# Editing a minibinder against a PaaI family thioesterase

The target was a PaaI family thioesterase from a Dehalococcoidales bacterium, possibly a single domain of it. All structures and binding outcomes here came from a structure prediction model, and none was measured.

Target sequence: MPTSKENKEQQISLLTDKIKTEPITSFLQSEILEISEGYSRVSLVMRPEFQNFHGIVFGGIIMSLADQAFGSASNSMAYPSVASNLNVYFIASAKVGDTLTAEGRVIKSGRKAGFTEVTVVNQDNKLVARATGVTIPTKQGE

Starting design: LNIDGVDVEIEIIEDNGKIIFFQIKLIGKGVEEEAKKLAQEIADELSKYASVNVNMVEDDDGEILIVIDALYIKSASQ

A model of the two together, with the target as the first chain:
Amino acid sequence: MPTSKENKEQQISLLTDKIKTEPITSFLQSEILEISEGYSRVSLVMRPEFQNFHGIVFGGIIMSLADQAFGSASNSMAYPSVASNLNVYFIASAKVGDTLTAEGRVIKSGRKAGFTEVTVVNQDNKLVARATGVTIPTKQGE
Amino acid sequence: LNIDGVDVEIEIIEDNGKIIFFQIKLIGKGVEEEAKKLAQEIADELSKYASVNVNMVEDDDGEILIVIDALYIKSASQ
Repeated sequence: MPTSKENKEQQISLLTDKIKTEPITSFLQSEILEISEGYSRVSLVMRPEFQNFHGIVFGGIIMSLADQAFGSASNSMAYPSVASNLNVYFIASAKVGDTLTAEGRVIKSGRKAGFTEVTVVNQDNKLVARATGVTIPTKQGE
Repeated sequence: LNIDGVDVEIEIIEDNGKIIFFQIKLIGKGVEEEAKKLAQEIADELSKYASVNVNMVEDDDGEILIVIDALYIKSASQ
């Protein structure tokens, strides 16, 4: 019989496959670098299509990357979970050709709700965005 | 740091010596009313200087986490 640790690793492996095959992952062309218990790391290269009318990366793209990391980390702790809110704070702009990396970390995972934080940095390890949000488990505790 | 049974954790994010993001976490068990009162007082004060957001997560065993995020207005334009 698999141990409790082996069961969690199997759950995370299945979750990772689901996220890698989500249509949004293909649309963004993001790369799922790691998902482990309470943690995620996702990267995305900023393409010309992502520019706004100022020639900088549209904030919604940065939010989408942050949301992938947020959902990946939170679902690695409590599957399935849905977002109640996600707050994104834009710290620095991003430009075409930047590689942004989002790291999601679960801070609290409870039966009623979870709280997860995300940091988004560029290739020079400069902070581009911070995100925080609440998730609600939808199946096991309800 | 502990205030009336509420653990307080503070995170500061700086860019070139300027504070751009400030976060306070209030953590406790069995101290829900104390944590909510403290959170309200902190959020009210920070709102004079920053854009403030408050999240609260309660568990059915009486554990509470309140997170106060503050983005300083001067830093928000960058």

The 78-residue binder laid four strands against a target surface made of strands and loops. Binder V57, L65 and V67 covered a largely nonpolar patch around target A113, F115 and V134, while binder F21, D69 and L71 gathered around target Y89. Binder E11, Q23 and K25 met the target's charged E117 and R130, and binder D59 and E63 formed salt bridges with target K108.

Each design was made from, and compared with, the best one so far, called the reference. Edits always refer to the binder, and every residue numbered above 78 belongs to the target.

## 1. I13V, F21M, L65F

With I13V, F21M and L65F, computed binding stayed about level. On strand 1, V13 lay against target R130 instead of L127. M21 kept target Y89 but lost R130, and the larger F65 added I107 to its contacts. Binder K25 lost its salt bridge with E117. Gains and losses may have cancelled, and the starting design remained the reference.

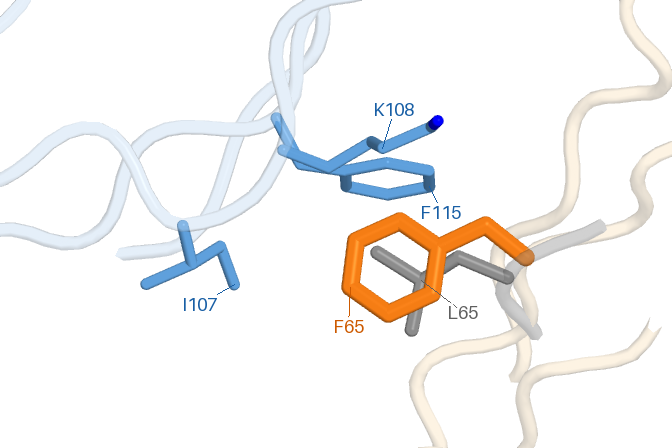
L65F beside target I107, K108 and F115, with the old side chain gray, the new one orange and target residues blue. Throughout, dashed lines are the polar contacts of just the one model drawn; the text counts only contacts that most of the models share.

## 2. K25H, E58Y, E63K

The design carrying K25H, E58Y and E63K underperformed in silico and was dropped. It could not be placed reliably, so its contacts were unknown. Binder K25 had paired with target E117, and E63 with K108, while E58 only grazed K112. A mostly neutral histidine and a reversed charge plausibly removed both attractions.

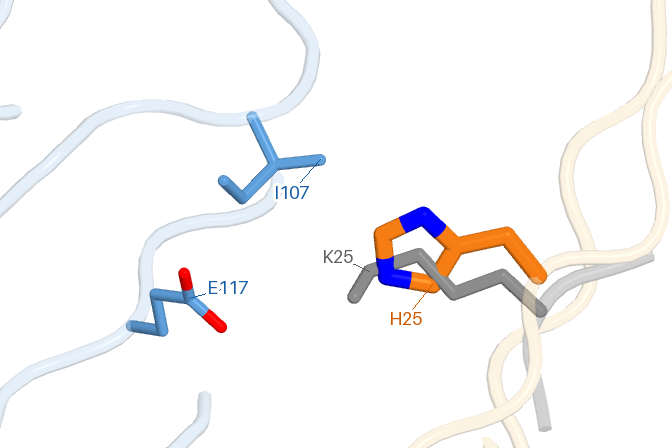
K25H with target I107 and E117.

## 3. I19L, G28A, Q78N

I19L, G28A and Q78N left computed binding essentially unchanged and were not kept. None of the original residues had touched the target consistently, and afterwards only L19 brushed F90 and I91. These modest substitutions probably lay too far from the interface to matter.

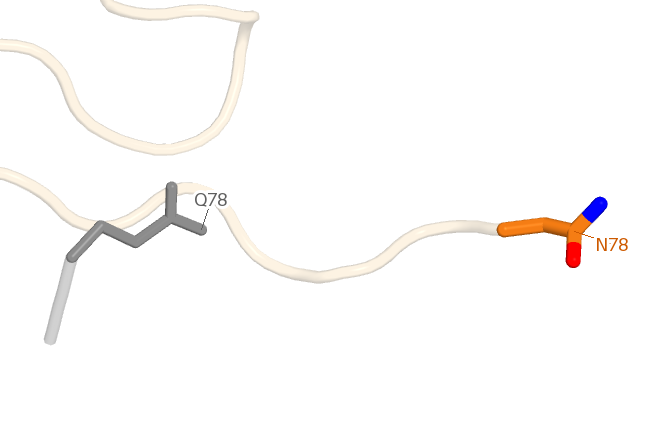
Q78N, with the old binder overlaid on the new pose and no target residue near enough to draw.

## 4. I13W, Q23H, N53W

Combining I13W, Q23H and N53W sent computed binding down, so the reference stood. Binder I13 had rested on target L127, Q23 had hydrogen-bonded to E117 and R130, and N53 had skimmed N87 and Y89. The bulky tryptophans may have crowded the interface, but no dependable pose emerged to show it.

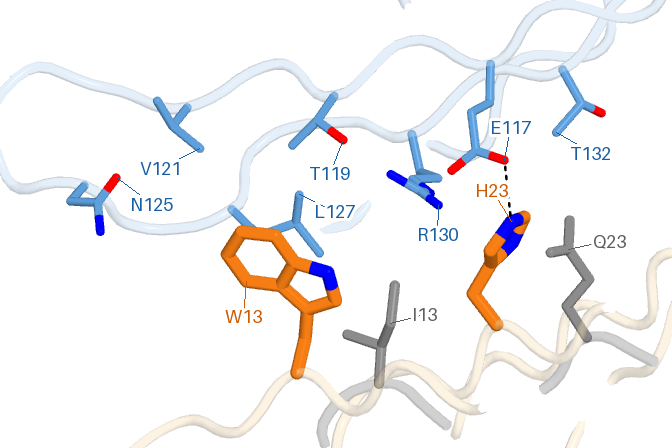
Q23H and I13W among target residues including E117, L127, R130 and T132.

## 5. D59E

D59E outperformed the starting design in silico and became the reference. On strand 3, the aspartate had formed a salt bridge with target K108, touched G110 and hydrogen-bonded to the R111 backbone. Glutamate gave up that bridge but lay along G110, R111 and K112, bonding to the backbone of R111, K112 and A113. Its extra methylene apparently let the carboxylate reach further into this loop, where backbone NH groups can hold a negative charge.

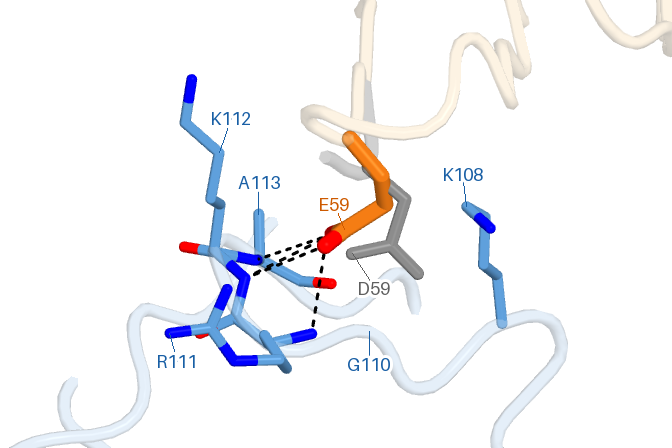
D59E with target K108 and the G110–A113 loop.

## 6. V57R

Computed binding fell sharply with V57R, which was discarded. Valine, on strand 3, had nestled against target K108, A113 and V134. Arginine kept the latter two and reached F115, but lost K108. A long, positive side chain probably suited neither this nonpolar patch nor its basic surroundings.

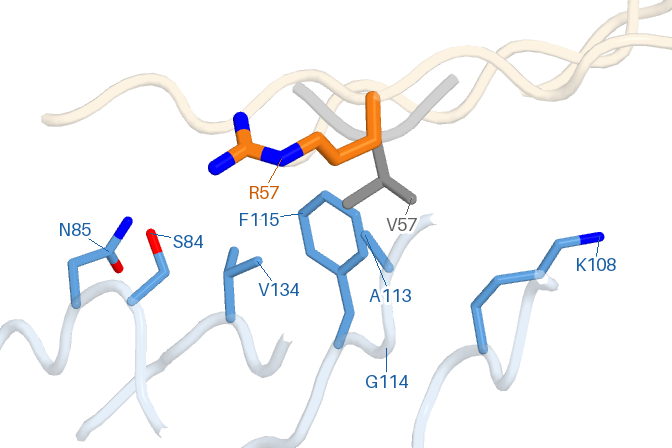
V57R near target K108, A113, F115 and V134.

## 7. V57I, E59D, V67L

V57I, E59D and V67L together underperformed by a wide margin in silico and were rejected. I57 added target G114 and F115 to its contacts, and L67 stayed on F115. D59 retained only the R111 backbone bond, while binder Q23 and K25 lost their polar links to E117. Shortening residue 59 likely hurt, and the larger hydrophobic residues may also have shifted the sheet.

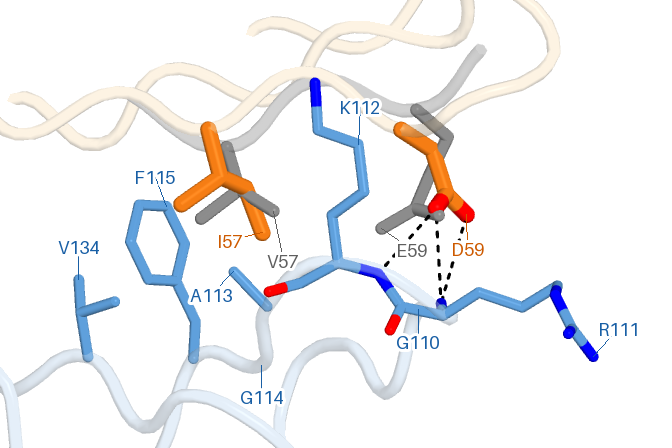
V57I and E59D with the target's G110–A113 loop, F115 and V134.

## 8. E59D, E63D, D69N

Making E59D, E63D and D69N drove computed binding far down, leaving design 5 as the reference. D63 still paired with target K108, and N69 preserved the contacts with Y89 and T132. D59 returned to K108 and lost the K112 and A113 backbone bonds. That was the clearest structural loss, although the other edits may have contributed.

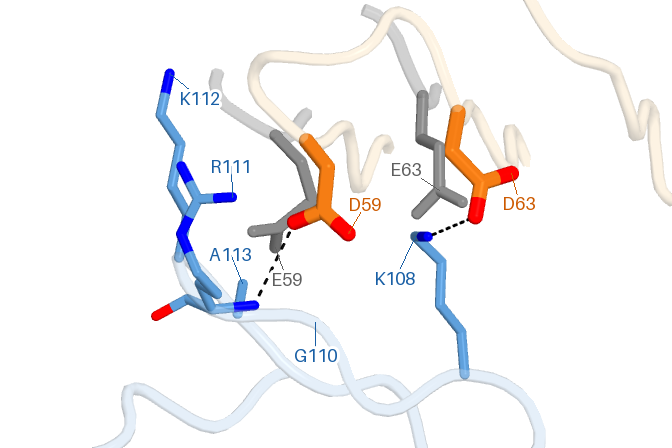
E59D and E63D beside target K108 and the G110–A113 loop.

## 9. I3V, F21Y, L71S

With I3V, F21Y and L71S, computed binding went up, and all three were carried forward. Residue 3 stayed off the interface. Y21 covered target Y89 and R130 as phenylalanine had, and S71 still touched Y89. Elsewhere, binder I20 met I91, N53 met N87, and D69 gained a backbone hydrogen bond to Y89, though Q23 lost its bond to R130. The smaller serine may have let the binder settle closer.

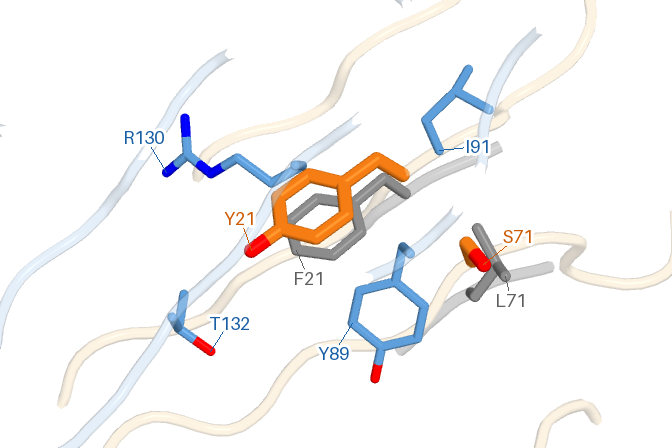
F21Y and L71S with target Y89, I91, R130 and T132.

## 10. I20V, V67A

The pair I20V and V67A outperformed design 9 in silico and replaced it as the reference. Both smaller residues kept their partners, target I91 for V20 and F115 for A67. Binder V57 now also reached F115, and D69 leaned on T132. Less bulk may have allowed a snugger fit, though neither edit was tested alone.

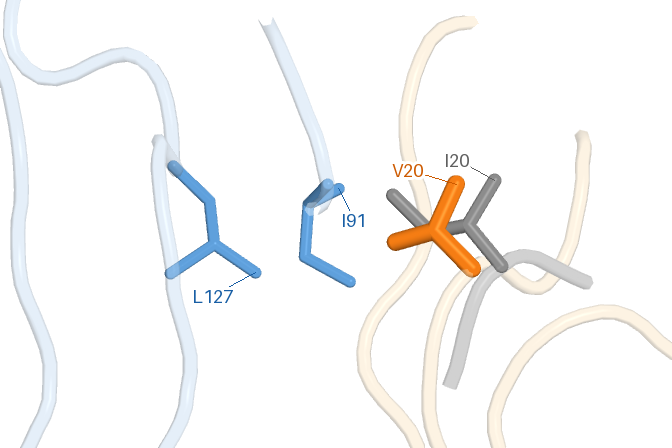
I20V near target I91 and L127.

## 11. V52T, N53Y, V57E

A large drop in computed binding followed V52T, N53Y and V57E, and none was kept. T52 lost a faint contact with target Y89, and Y53 stayed on N87 without the backbone bond to Y89. E57 held only A113, leaving K108, F115 and V134. Together with design 6, this suggested that charge of either sign was unwelcome at position 57.

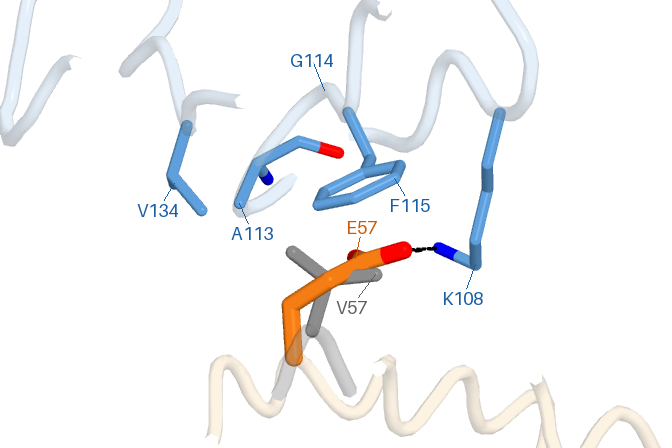
V57E with target K108, A113, F115 and V134.

## 12. V8I, S71L

V8I with S71L underperformed in silico, and design 10 remained the reference. Residue 8 was away from the target in both forms. Leucine on strand 4 touched target Y89 just as serine had, but binder N53 left N87 and D69 lost its backbone bond to Y89. This reversal of gains from design 9 pointed toward a preference for a small residue at 71.

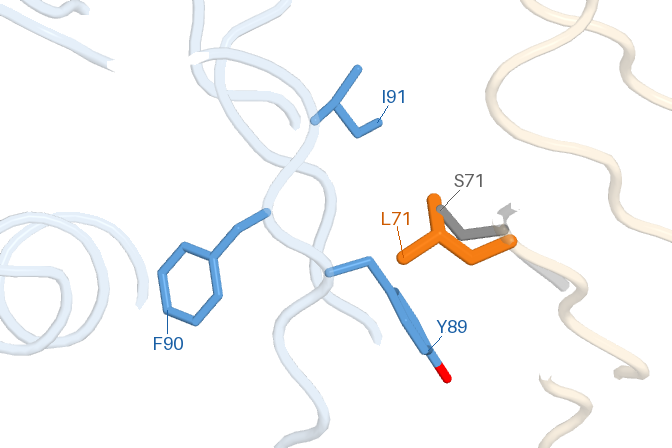
S71L beside target Y89, F90 and I91.

## 13. S77Y

S77Y made no appreciable difference to computed binding and was set aside. Neither side chain at this loop position near the binder's C-terminus engaged the target steadily. Binder V57 lost contact with target F115, apparently at little cost.

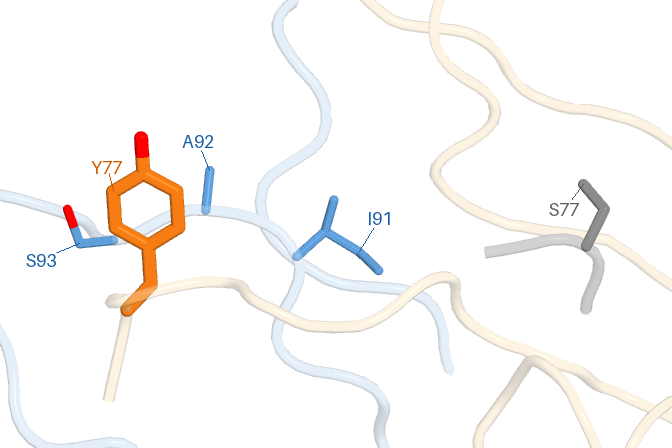
S77Y near target I91, A92 and S93, with the old binder overlaid on the new pose.

## 14. S51I, E63Q

Computed binding declined with S51I and E63Q, so both were dropped. Binder S51 had made a backbone hydrogen bond to target Y89, whereas I51 drifted out of contact. Neutral Q63 could not keep the salt bridge and only grazed K108, which paired with binder E59 instead. Either loss could have explained the decline.

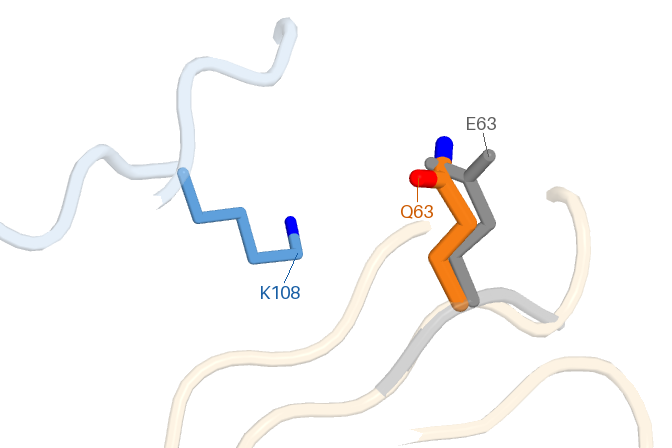
E63Q with target K108.

## 15. E59D, A67V, S71L

Restoring three starting residues through E59D, A67V and S71L underperformed the reference in silico, and the design was discarded. D59 turned to target K108 and abandoned the loop backbone entirely. V67 and L71 kept F115 and Y89 respectively, but binder D69 again lost its backbone bond to Y89. Both the shorter acid and the added bulk were plausible causes.

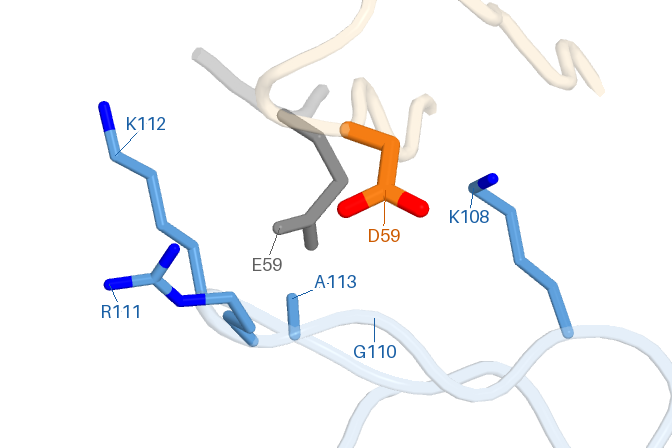
E59D beside target K108 and the G110–A113 loop.

## 16. I13E

On its own, I13E lowered computed binding and was not adopted. Glutamate preserved isoleucine's contact with target L127 and added a salt bridge to R130. However, binder N53 lost N87, V57 lost F115, and D69 lost its backbone bond to Y89. The new ion pair seemed to come at the expense of fit elsewhere.

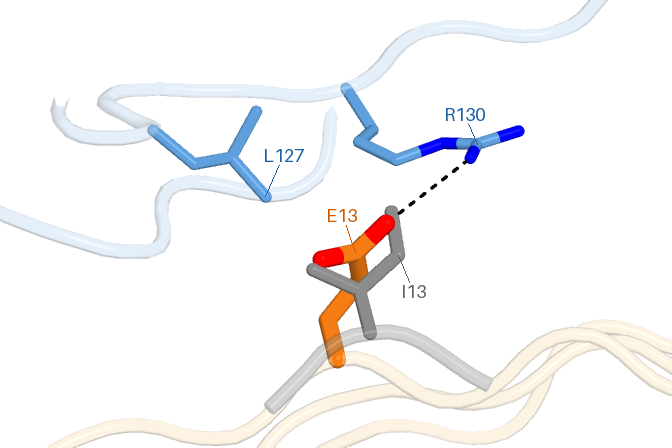
I13E with target L127 and R130.

## 17. V20I, Y21F, K25R

The strand 2 edits V20I, Y21F and K25R underperformed in silico, leaving the reference unchanged. I20 and F21 kept their predecessors' partners. R25 lost lysine's contact with target I107 and its salt bridge to E117, and sat near the positive R130. Repulsion there may have contributed, as may the loss of binder D69's backbone bond to Y89.

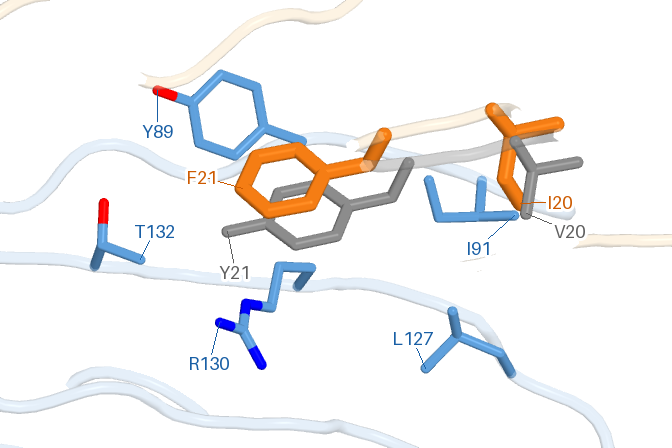
Y21F and V20I with target Y89, I91, L127, R130 and T132.

## 18. E11L, D15P, L65F

After E11L, D15P and L65F, computed binding went steeply down, and the design was rejected. L11 barely reached target R130, forfeiting glutamate's salt bridge. Residue 15 moved from skimming K126 to touching I91, and F65 again added I107. Since L65F had been tolerated in design 1, the lost bridge or a strand-distorting proline seemed likelier causes.

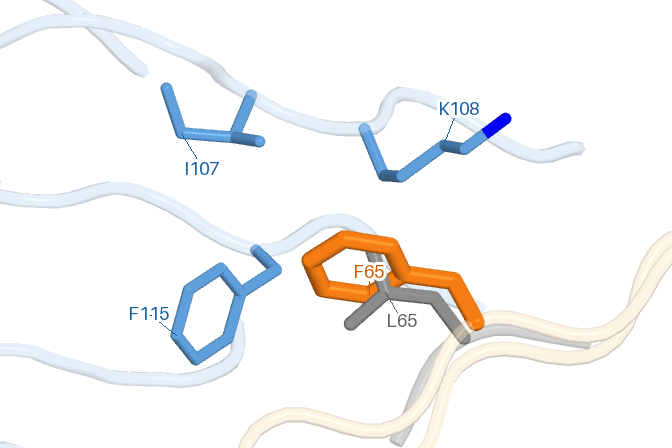
L65F against target I107, K108 and F115.

## 19. I13E, Q23I, S77Y

I13E, Q23I and S77Y together outperformed design 10 in silico, giving a new reference. E13 kept target L127 and paired with R130. I23 replaced a hydrogen bond to E117 with packing against it, and Y77 remained off the interface. Binder Y21 gained I91, while N53 gained contact with Y89 and a hydrogen bond to T132. Separately, I13E had hurt and S77Y had been neutral, so Q23I or the combination probably made the difference.

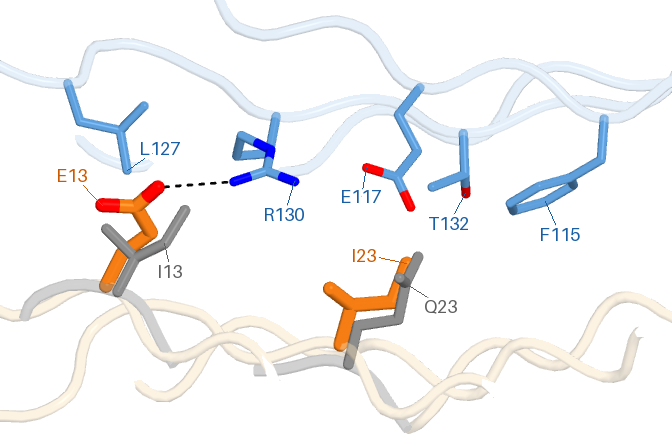
Q23I and I13E with target F115, E117, L127, R130 and T132.

## The best design and what the target favored

Design 19 was the best overall, with a confidently modelled interface and computed binding far above the start. It carried I3V, I13E, I20V, F21Y, Q23I, D59E, V67A, L71S and S77Y.

Final design: LNVDGVDVEIEIEEDNGKIVYFIIKLIGKGVEEEAKKLAQEIADELSKYASVNVNMVEEDDGEILIAIDASYIKSAYQ

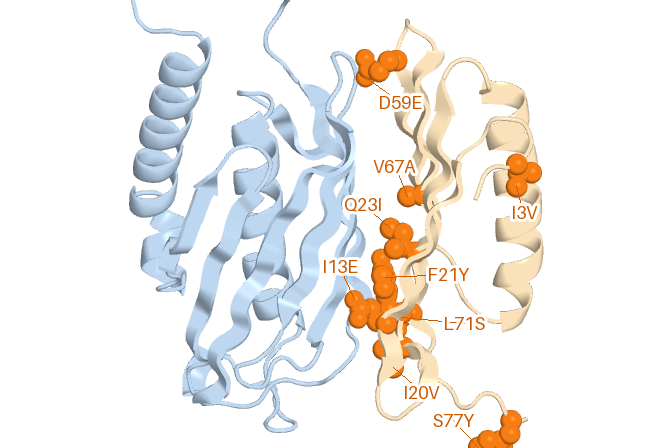
The final complex, with the target pale blue, the binder pale orange and side chains that differ from the start as orange spheres.

The predictions most clearly favored glutamate at binder position 59, long enough to bond with the target's R111–A113 backbone, and a compact, nonpolar valine at 57 against A113 and V134. Evidence from combined edits supported small residues at 67 and 71, facing target F115 and Y89, with V20 and Y21 beside I91 and I23 against E117.

Around these, the favored design kept complementary charges: binder E11 with target R130, K25 with E117, and E63 with K108. Binder S51, N53 and D69 supplied backbone hydrogen bonds to Y89. E13 appeared in an improvement only alongside I23 and Y77.

The predictions argued against charge at 57, shortening E59, adding bulk at 67 or 71, and giving up those salt bridges, even for an extra contact elsewhere.